# A Nanobody at a Tryptophan-Centered Surface

A tryptophan, followed in the chain by a glutamate and a phenylalanine, marked the binding site on a DUF4082 domain-containing protein from Flavobacteriaceae. The binder was a 118-residue nanobody. All structures and binding outcomes described here were predictions, with no experimental measurement behind them.

Target sequence: MKAQKLIKALLLLAIVLSSCSKKDDDIITEIPSQYPMKSLIESGYIGLQNTMVDWEFIKEVGYRFKTFKSGSITSLGIRIPNNGEYRVTLFNADTEEVLVTKYITSTSGLLSYEEIDPINIQSGVAYFVSVNTNNFYTFNDSGNTIFPVEIGDVLITNSGSSTGNNINQLMPSLGSNTYFIGMVDVKFKASN

Starting nanobody: EVQLVESGGGLVQPGGSLRLSCAASGYTIGRLDTGWYRQAPGKGREFVAAIDDDGSTLYADSVKGRFTISRDNSKNTVYLQMNSLRAEDTAVYYCAALILERFARLYWGQGTQVTVSS

Modelled complex:
Amino acid sequence: MKAQKLIKALLLLAIVLSSCSKKDDDIITEIPSQYPMKSLIESGYIGLQNTMVDWEFIKEVGYRFKTFKSGSITSLGIRIPNNGEYRVTLFNADTEEVLVTKYITSTSGLLSYEEIDPINIQSGVAYFVSVNTNNFYTFNDSGNTIFPVEIGDVLITNSGSSTGNNINQLMPSLGSNTYFIGMVDVKFKASN
Amino acid sequence: EVQLVESGGGLVQPGGSLRLSCAASGYTIGRLDTGWYRQAPGKGREFVAAIDDDGSTLYADSVKGRFTISRDNSKNTVYLQMNSLRAEDTAVYYCAALILERFARLYWGQGTQVTVSS
């Protein structure tokens, strides 16, 4: 046993018992969560501020995405200029089924996330996350294409927008690959 | 280049009517949310009326029942029919449109003066 050989070093007993087998295994089992839109902003791919709009009509706005791994959505997030509470919806993008609805409070135009009961999502299946709002930040890269874009295990295929309302949750019907409005996000945790 | 040009303003007596026009060039108005705002001297700009891309309309309480917003896609134009005009309707009227497809921003016209006076 190498432990008996190291008695002269006076360090061996504490090392052998505690350091080699426990914490490394626990650390390796944790999979970090991913925040696709937040990550695009932090990388500089999406600008934080091009234009702020405060409009009269309610819009449903957000983005379509797929993941390269199965996992779950554990939070939804927004960054909306005006203080208030905003309806955020996760859809299956192929069936247009509402998978979850969460009302999220915006304060001082800050990015904020709220936990949801986890929603299982499957690799390669399309989803859409949207916010119901009449006010929003916008981003455009001088008319250049910005979608599709890969970030971590997520592919954002396009943004989308349509007329919204307080009653009906309808998935946005118009897609775009050159602009983004209504900063909305998901927290994705891959299964492994 | 997208431009919005207002017209149809002028001097009118109380109780009279005017029709404002907002003609768009460089873009099709029928795919826009378009609205009218007004600004009286010494005051902030205030909402008057709006029409969205599917034809739904909104009105400020102060004009509801007196003003009607409409769109004629064949003329690429949005109208504001103003009836039963009052002195407090005196302002510069601005057309605004939300264009999402290119730059995702509001476009504004230069305004047209409406004066309601005896």

Numbering ran sequentially along each chain, without an antibody numbering scheme. Initially, the target's W55 lay against the binder's D33, Y37, L98 and L106. Target E56 met binder Y37, F47 and L58, while target F57 met D33 and the CDR2 loop. Replacements were made in the binder, and each variant was compared with the parent sequence, the best design up to that point.

## Around target W55, F57 and K59

Given D to Q at position 33 and D to Y at position 54, the model expected greatly diminished binding. No reliable pose emerged. Binder D33 had hydrogen-bonded to target W55 and formed a salt bridge with target K59, whereas position 54 had no stable contact. Glutamine lacks the charge for that bridge, a plausible cause of the loss.

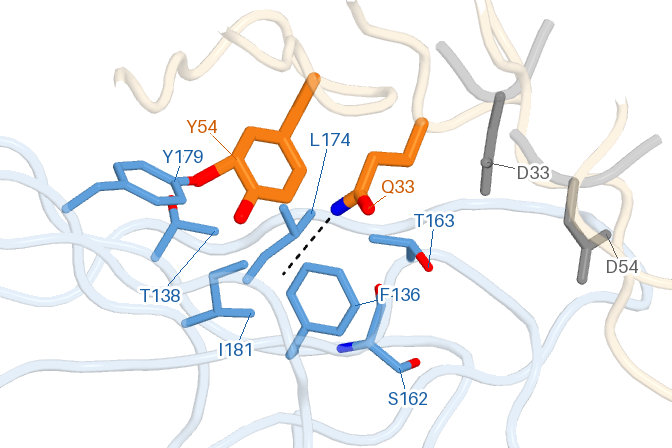
Replacements at 33 (D to Q) and 54 (D to Y), with target F136, T138, T163 and Y179; in close-ups, old side chains are gray, new ones orange and target residues blue. Throughout, dashed lines are the polar contacts of just the one model drawn; the text counts only contacts that most of the models share.

As a pair, D to L at position 33 and I to L at position 51 appeared to disfavor binding strongly. The complex was again unresolved. Binder I51 had only grazed target F57, so suspicion fell on L33, which could supply neither charge nor a side-chain hydrogen bond.

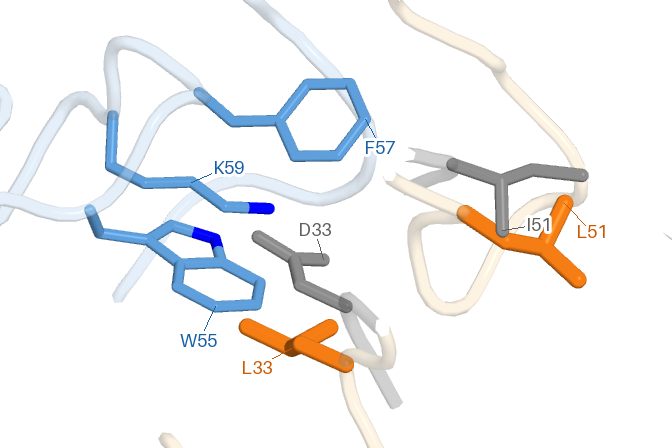
Replacements at 33 (D to L) and 51 (I to L), with target W55, F57 and K59.

D to T at position 33, D to S at 54, R to I at 105 and L to I at 106 likely made a far poorer binder than the parent sequence. No placement was convincing. Binder R105 had merely brushed target T51, and L106 had rested on target W55. Threonine at 33 kept polarity without charge, again pointing to the salt bridge, though without isolating it.

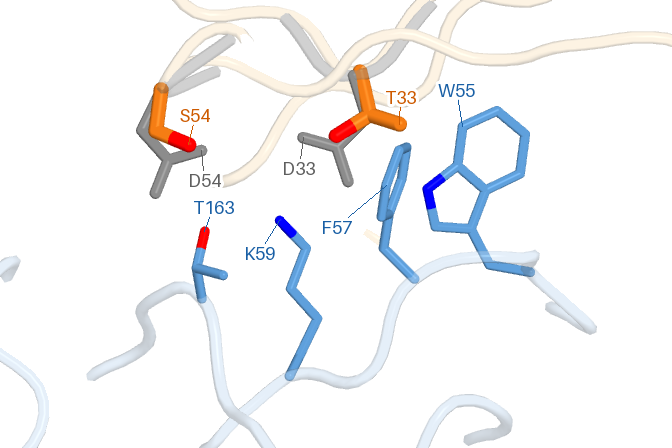
Replacements at 33 (D to T) and 54 (D to S), overlaid on the parent pose with target W55, F57, K59 and T163.

With I to P at position 51 and L to I at position 58, expected binding fell sharply. The model found no dependable pose. Proline may have distorted the strand entering CDR2, while isoleucine may have altered the fit that binder L58 had against target E56 and F57.

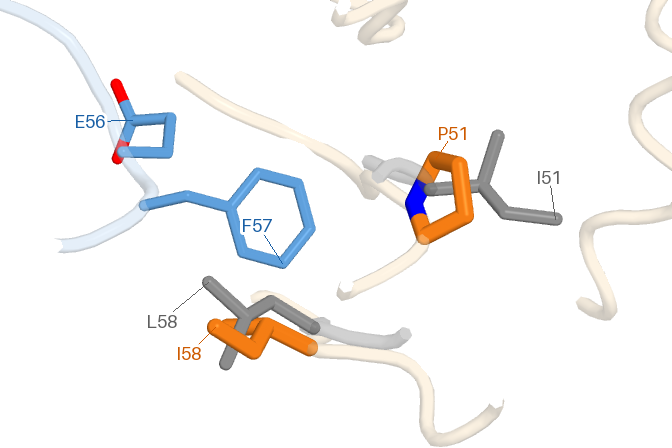
Replacements at 58 (L to I) and 51 (I to P), overlaid on the parent pose with target E56 and F57.

Taken together, A to T at position 50, I to F at 51, L to V at 98 and F to W at 103 appeared highly unfavorable to binding. The docking became uncertain. Binder A50 had sat against target F57 and L98 against target W55, so threonine may have crowded one ring while valine fell short of the other.

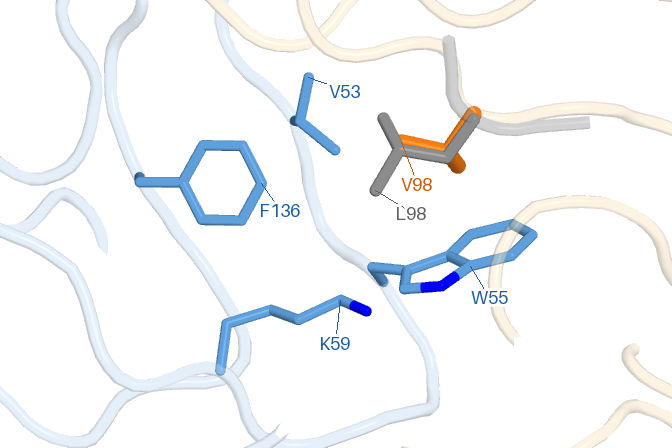
The replacement at 98 (L to V), overlaid on the parent pose with target V53, W55, K59 and F136.

D to T at position 33, D to H at 52, D to N at 53 and L to F at 98 gave what was likely a much weaker binder. No credible complex formed. The variant gave up the charge facing target K59 and put bulkier rings where binder D52 and L98 had met target F57 and W55. Any of these could have contributed, and the starting design remained the parent sequence.

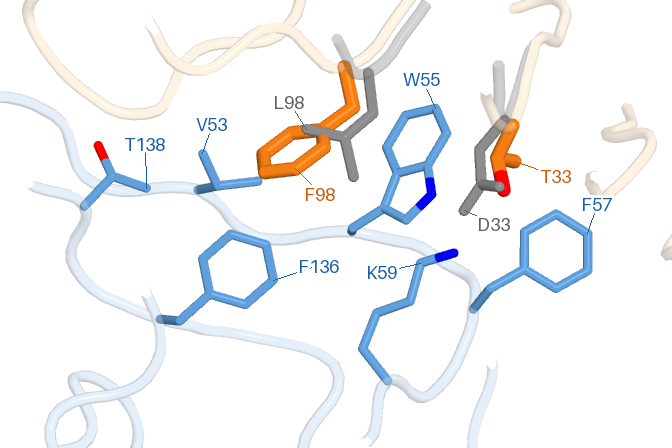
Replacements at 98 (L to F) and 33 (D to T), overlaid on the parent pose with target W55, F57 and K59.

## The CDR3 tip and the loop around target T163

Given E to R at position 101 and F to L at position 103, the model expected improved binding. Binder L103 settled against target N140, where phenylalanine had found no steady partner, while R101 only skimmed the region of target Y179. Binder R102 gained contact with target G143, and the backbones of R102 and A104 hydrogen-bonded to target T178 and N140, respectively. This suggested a better-seated loop, and both replacements were kept.

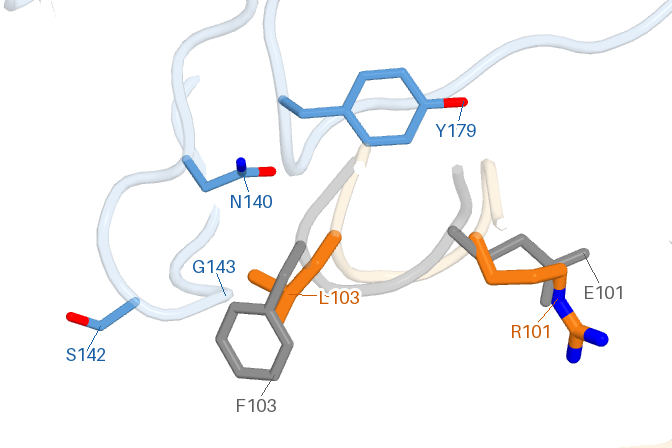
Replacements at 101 (E to R) and 103 (F to L), with target N140, S142, G143 and Y179.

In combination, D to E at position 54 and T to I at position 57 appeared to favor binding. Binder E54 hydrogen-bonded to target T163 and lay against T163 and G164, contacts the shorter aspartate had lacked. Position 57 stayed disengaged, so the extra reach of glutamate seemed the likelier explanation. This variant became the parent sequence.

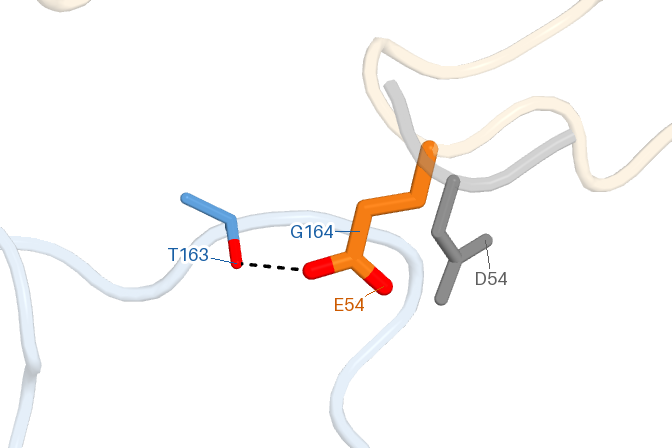
The replacement at 54 (D to E), with target T163 and G164.

## Nonpolar contacts and their polar borders

E to Y at position 54, L to V at 58, and L to A at both 98 and 100 likely produced a far poorer binder. The pose could not be trusted. In the parent sequence, L98 had covered target V53 and W55, and L100 had leaned on target K59. Alanines presumably left gaps there, while the glutamate bonded to target T163 was also removed.

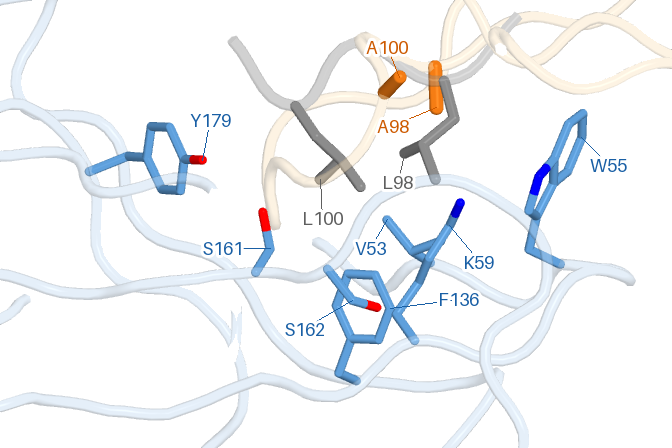
Replacements at 98 and 100 (both L to A), overlaid on the parent pose with target V53, W55, K59 and Y179.

With D to L at position 53 and L to K at position 106, the model expected much weaker binding. Binder L53 touched target T163 but lost the aspartate's hydrogen bond to the target G164 backbone. Binder K106 kept contact with target W55 and bonded to the target D54 backbone, but left target V53. The new bond apparently could not offset these losses.

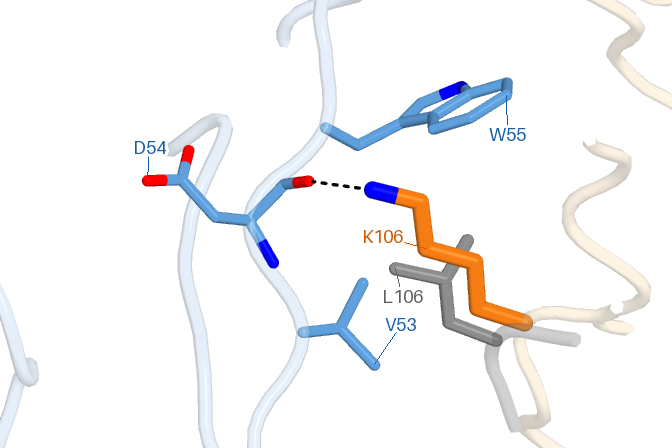
The replacement at 106 (L to K), with target V53, D54 and W55.

As a group, S to N at position 56, A to W at 97, L to V at 98 and L to I at 106 appeared to weaken binding severely. No secure pose remained. Both binder leucines had contacted target V53 and W55, and shortening one while adding a bulky tryptophan next door may have disrupted that fit.

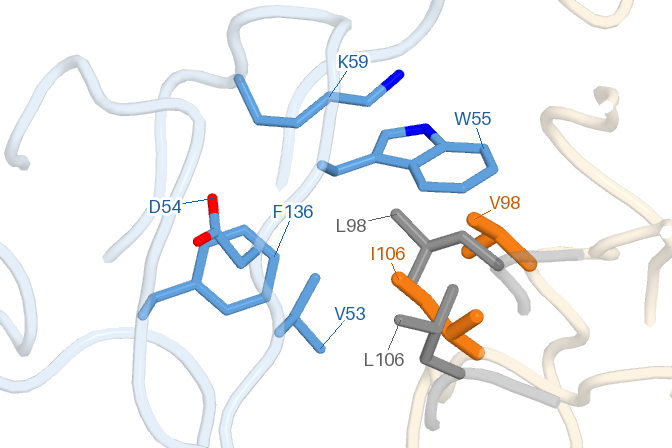
Replacements at 106 (L to I) and 98 (L to V), overlaid on the parent pose with target V53, D54 and W55.

## Along target E56, F57 and N165

L to E at position 58 and L to V at position 103 likely left a far weaker binder than the parent sequence. Its position on the target was indeterminate. Binder L103 had by then made only glancing contacts, whereas L58 had lain against target E56 and F57. Repulsion between the two glutamates was a reasonable inference.

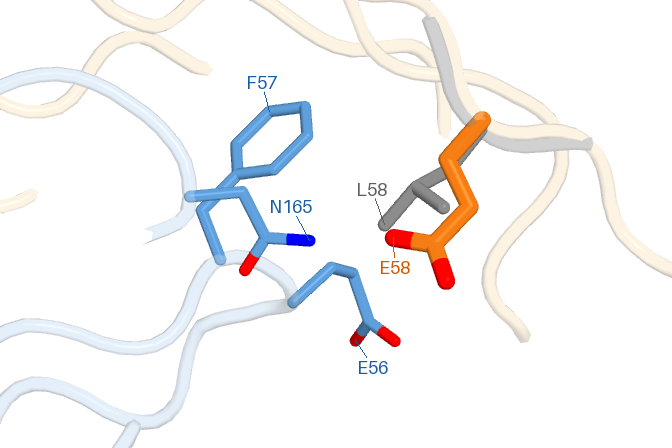
The replacement at 58 (L to E), overlaid on the parent pose with target E56, F57 and N165.

Given D to T at position 52, L to K at 58, R to T at 102 and L to I at 106, the model expected stronger binding. Binder K58 preserved the packing on target E56 and F57 and added a hydrogen bond to the E56 backbone, suiting a long chain with a polar tip. Binder T52 stayed against target F57 and G164, though the bond to the N165 backbone disappeared. Binder T102 and I106 retained their predecessors' contacts, and L100 gained target S161. All four replacements were carried forward, with the credit undivided.

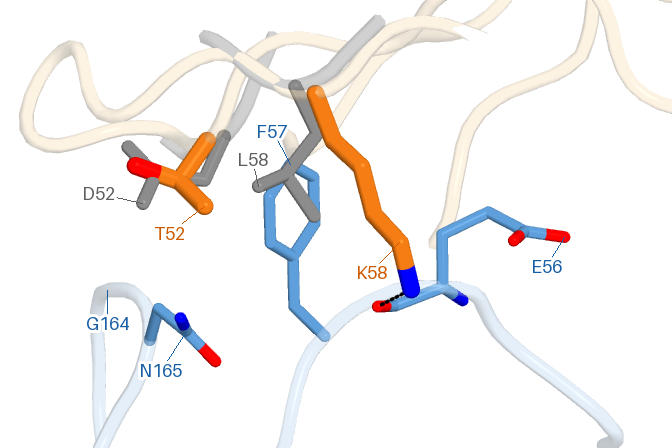
Replacements at 52 (D to T) and 58 (L to K), with target E56, F57, G164 and N165.

Jointly, S to D at position 56 and L to S at position 103 appeared to benefit binding. Binder D56 turned a marginal contact with target N165 into packing and a hydrogen bond to its backbone, plausibly because carboxylates readily accept bonds from backbone amides. Binder S103 remained peripheral, near target Y179. Both were retained.

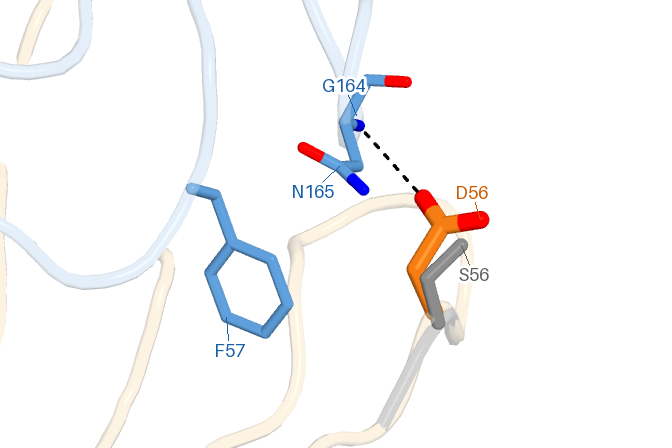
The replacement at 56 (S to D), with target F57, G164 and N165.

## CDR1 and CDR2

T to P at position 28 and I to V at position 29 likely gave a binder on par with the parent sequence. Neither position engaged the target steadily before or after, and the pair was not adopted.

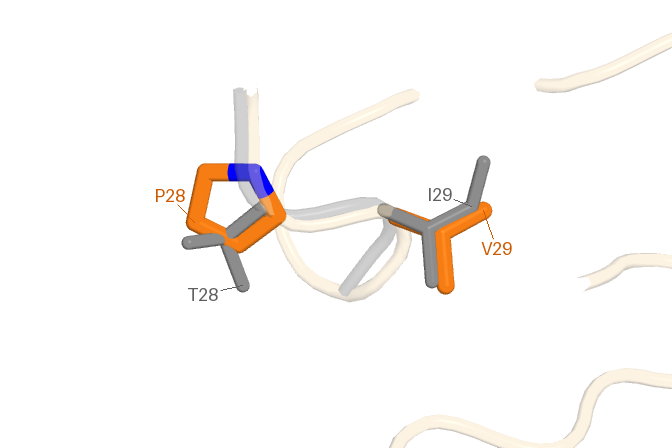
Replacements at 28 (T to P) and 29 (I to V), with no target residue near enough to draw.

With T to V at position 52 and D to Y at position 53, expected binding dropped steeply. Valine kept threonine's packing, but binder Y53, like leucine earlier, lost the bond to the target G164 backbone. Binder E54 also lost contact with target G164, and D56 with target N165, suggesting that these CDR2 contacts depended on one another.

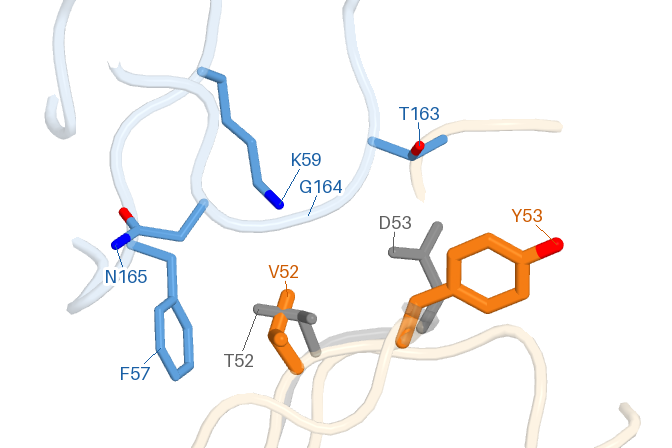
Replacements at 52 (T to V) and 53 (D to Y), with target F57, T163, G164 and N165.

Taken together, G to S at position 30, R to Y at 31, T to V at 34 and I to N at 99 appeared to favor binding. Position 34 still only grazed target W55, and the others made no lasting contact, so the contacts did not explain the gain. All four were kept.

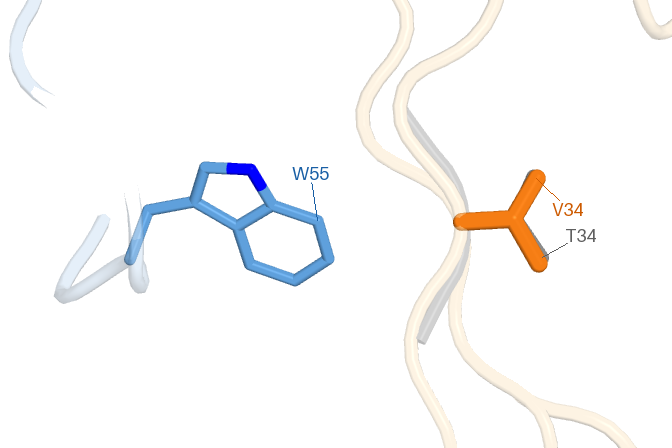
The replacement at 34 (T to V), with target W55.

## The interface as a whole

That variant was the best overall, with a confidently modelled interface and far better predicted binding than the starting design.

Final nanobody: EVQLVESGGGLVQPGGSLRLSCAASGYTISYLDVGWYRQAPGKGREFVAAITDEGDIKYADSVKGRFTISRDNSKNTVYLQMNSLRAEDTAVYYCAALNLRTSARIYWGQGTQVTVSS

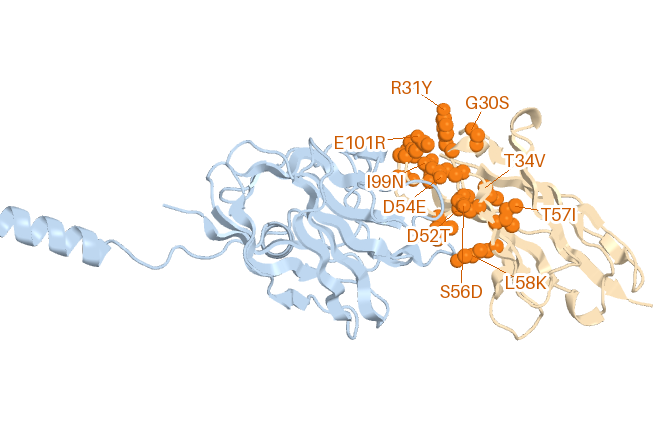
The final complex, with the target pale blue, the binder pale orange and side chains differing from the start as orange spheres.

Although replacements were never tested singly, the predictions favored a consistent arrangement. Target W55 and V53 suited sizeable aliphatic side chains, with leucine at binder 98 and leucine or isoleucine at 106, beside an aspartate at 33 that bridged to target K59. Target E56 and F57 were served by binder Y37, F47, a small A50, a compact T52 and a lysine at 58. The target loop from T163 to N165 favored acidic hydrogen-bond acceptors at binder 53, 54 and 56, with glutamate's length at 54. Binder L100 and A104 held CDR3 against target S161, T138 and Y179.

The predictions argued against removing the charge at 33, replacing aspartate at 53 with a hydrophobic residue, shrinking or enlarging the leucine at 98, placing lysine at 106, or setting an acid at 58 beside target E56.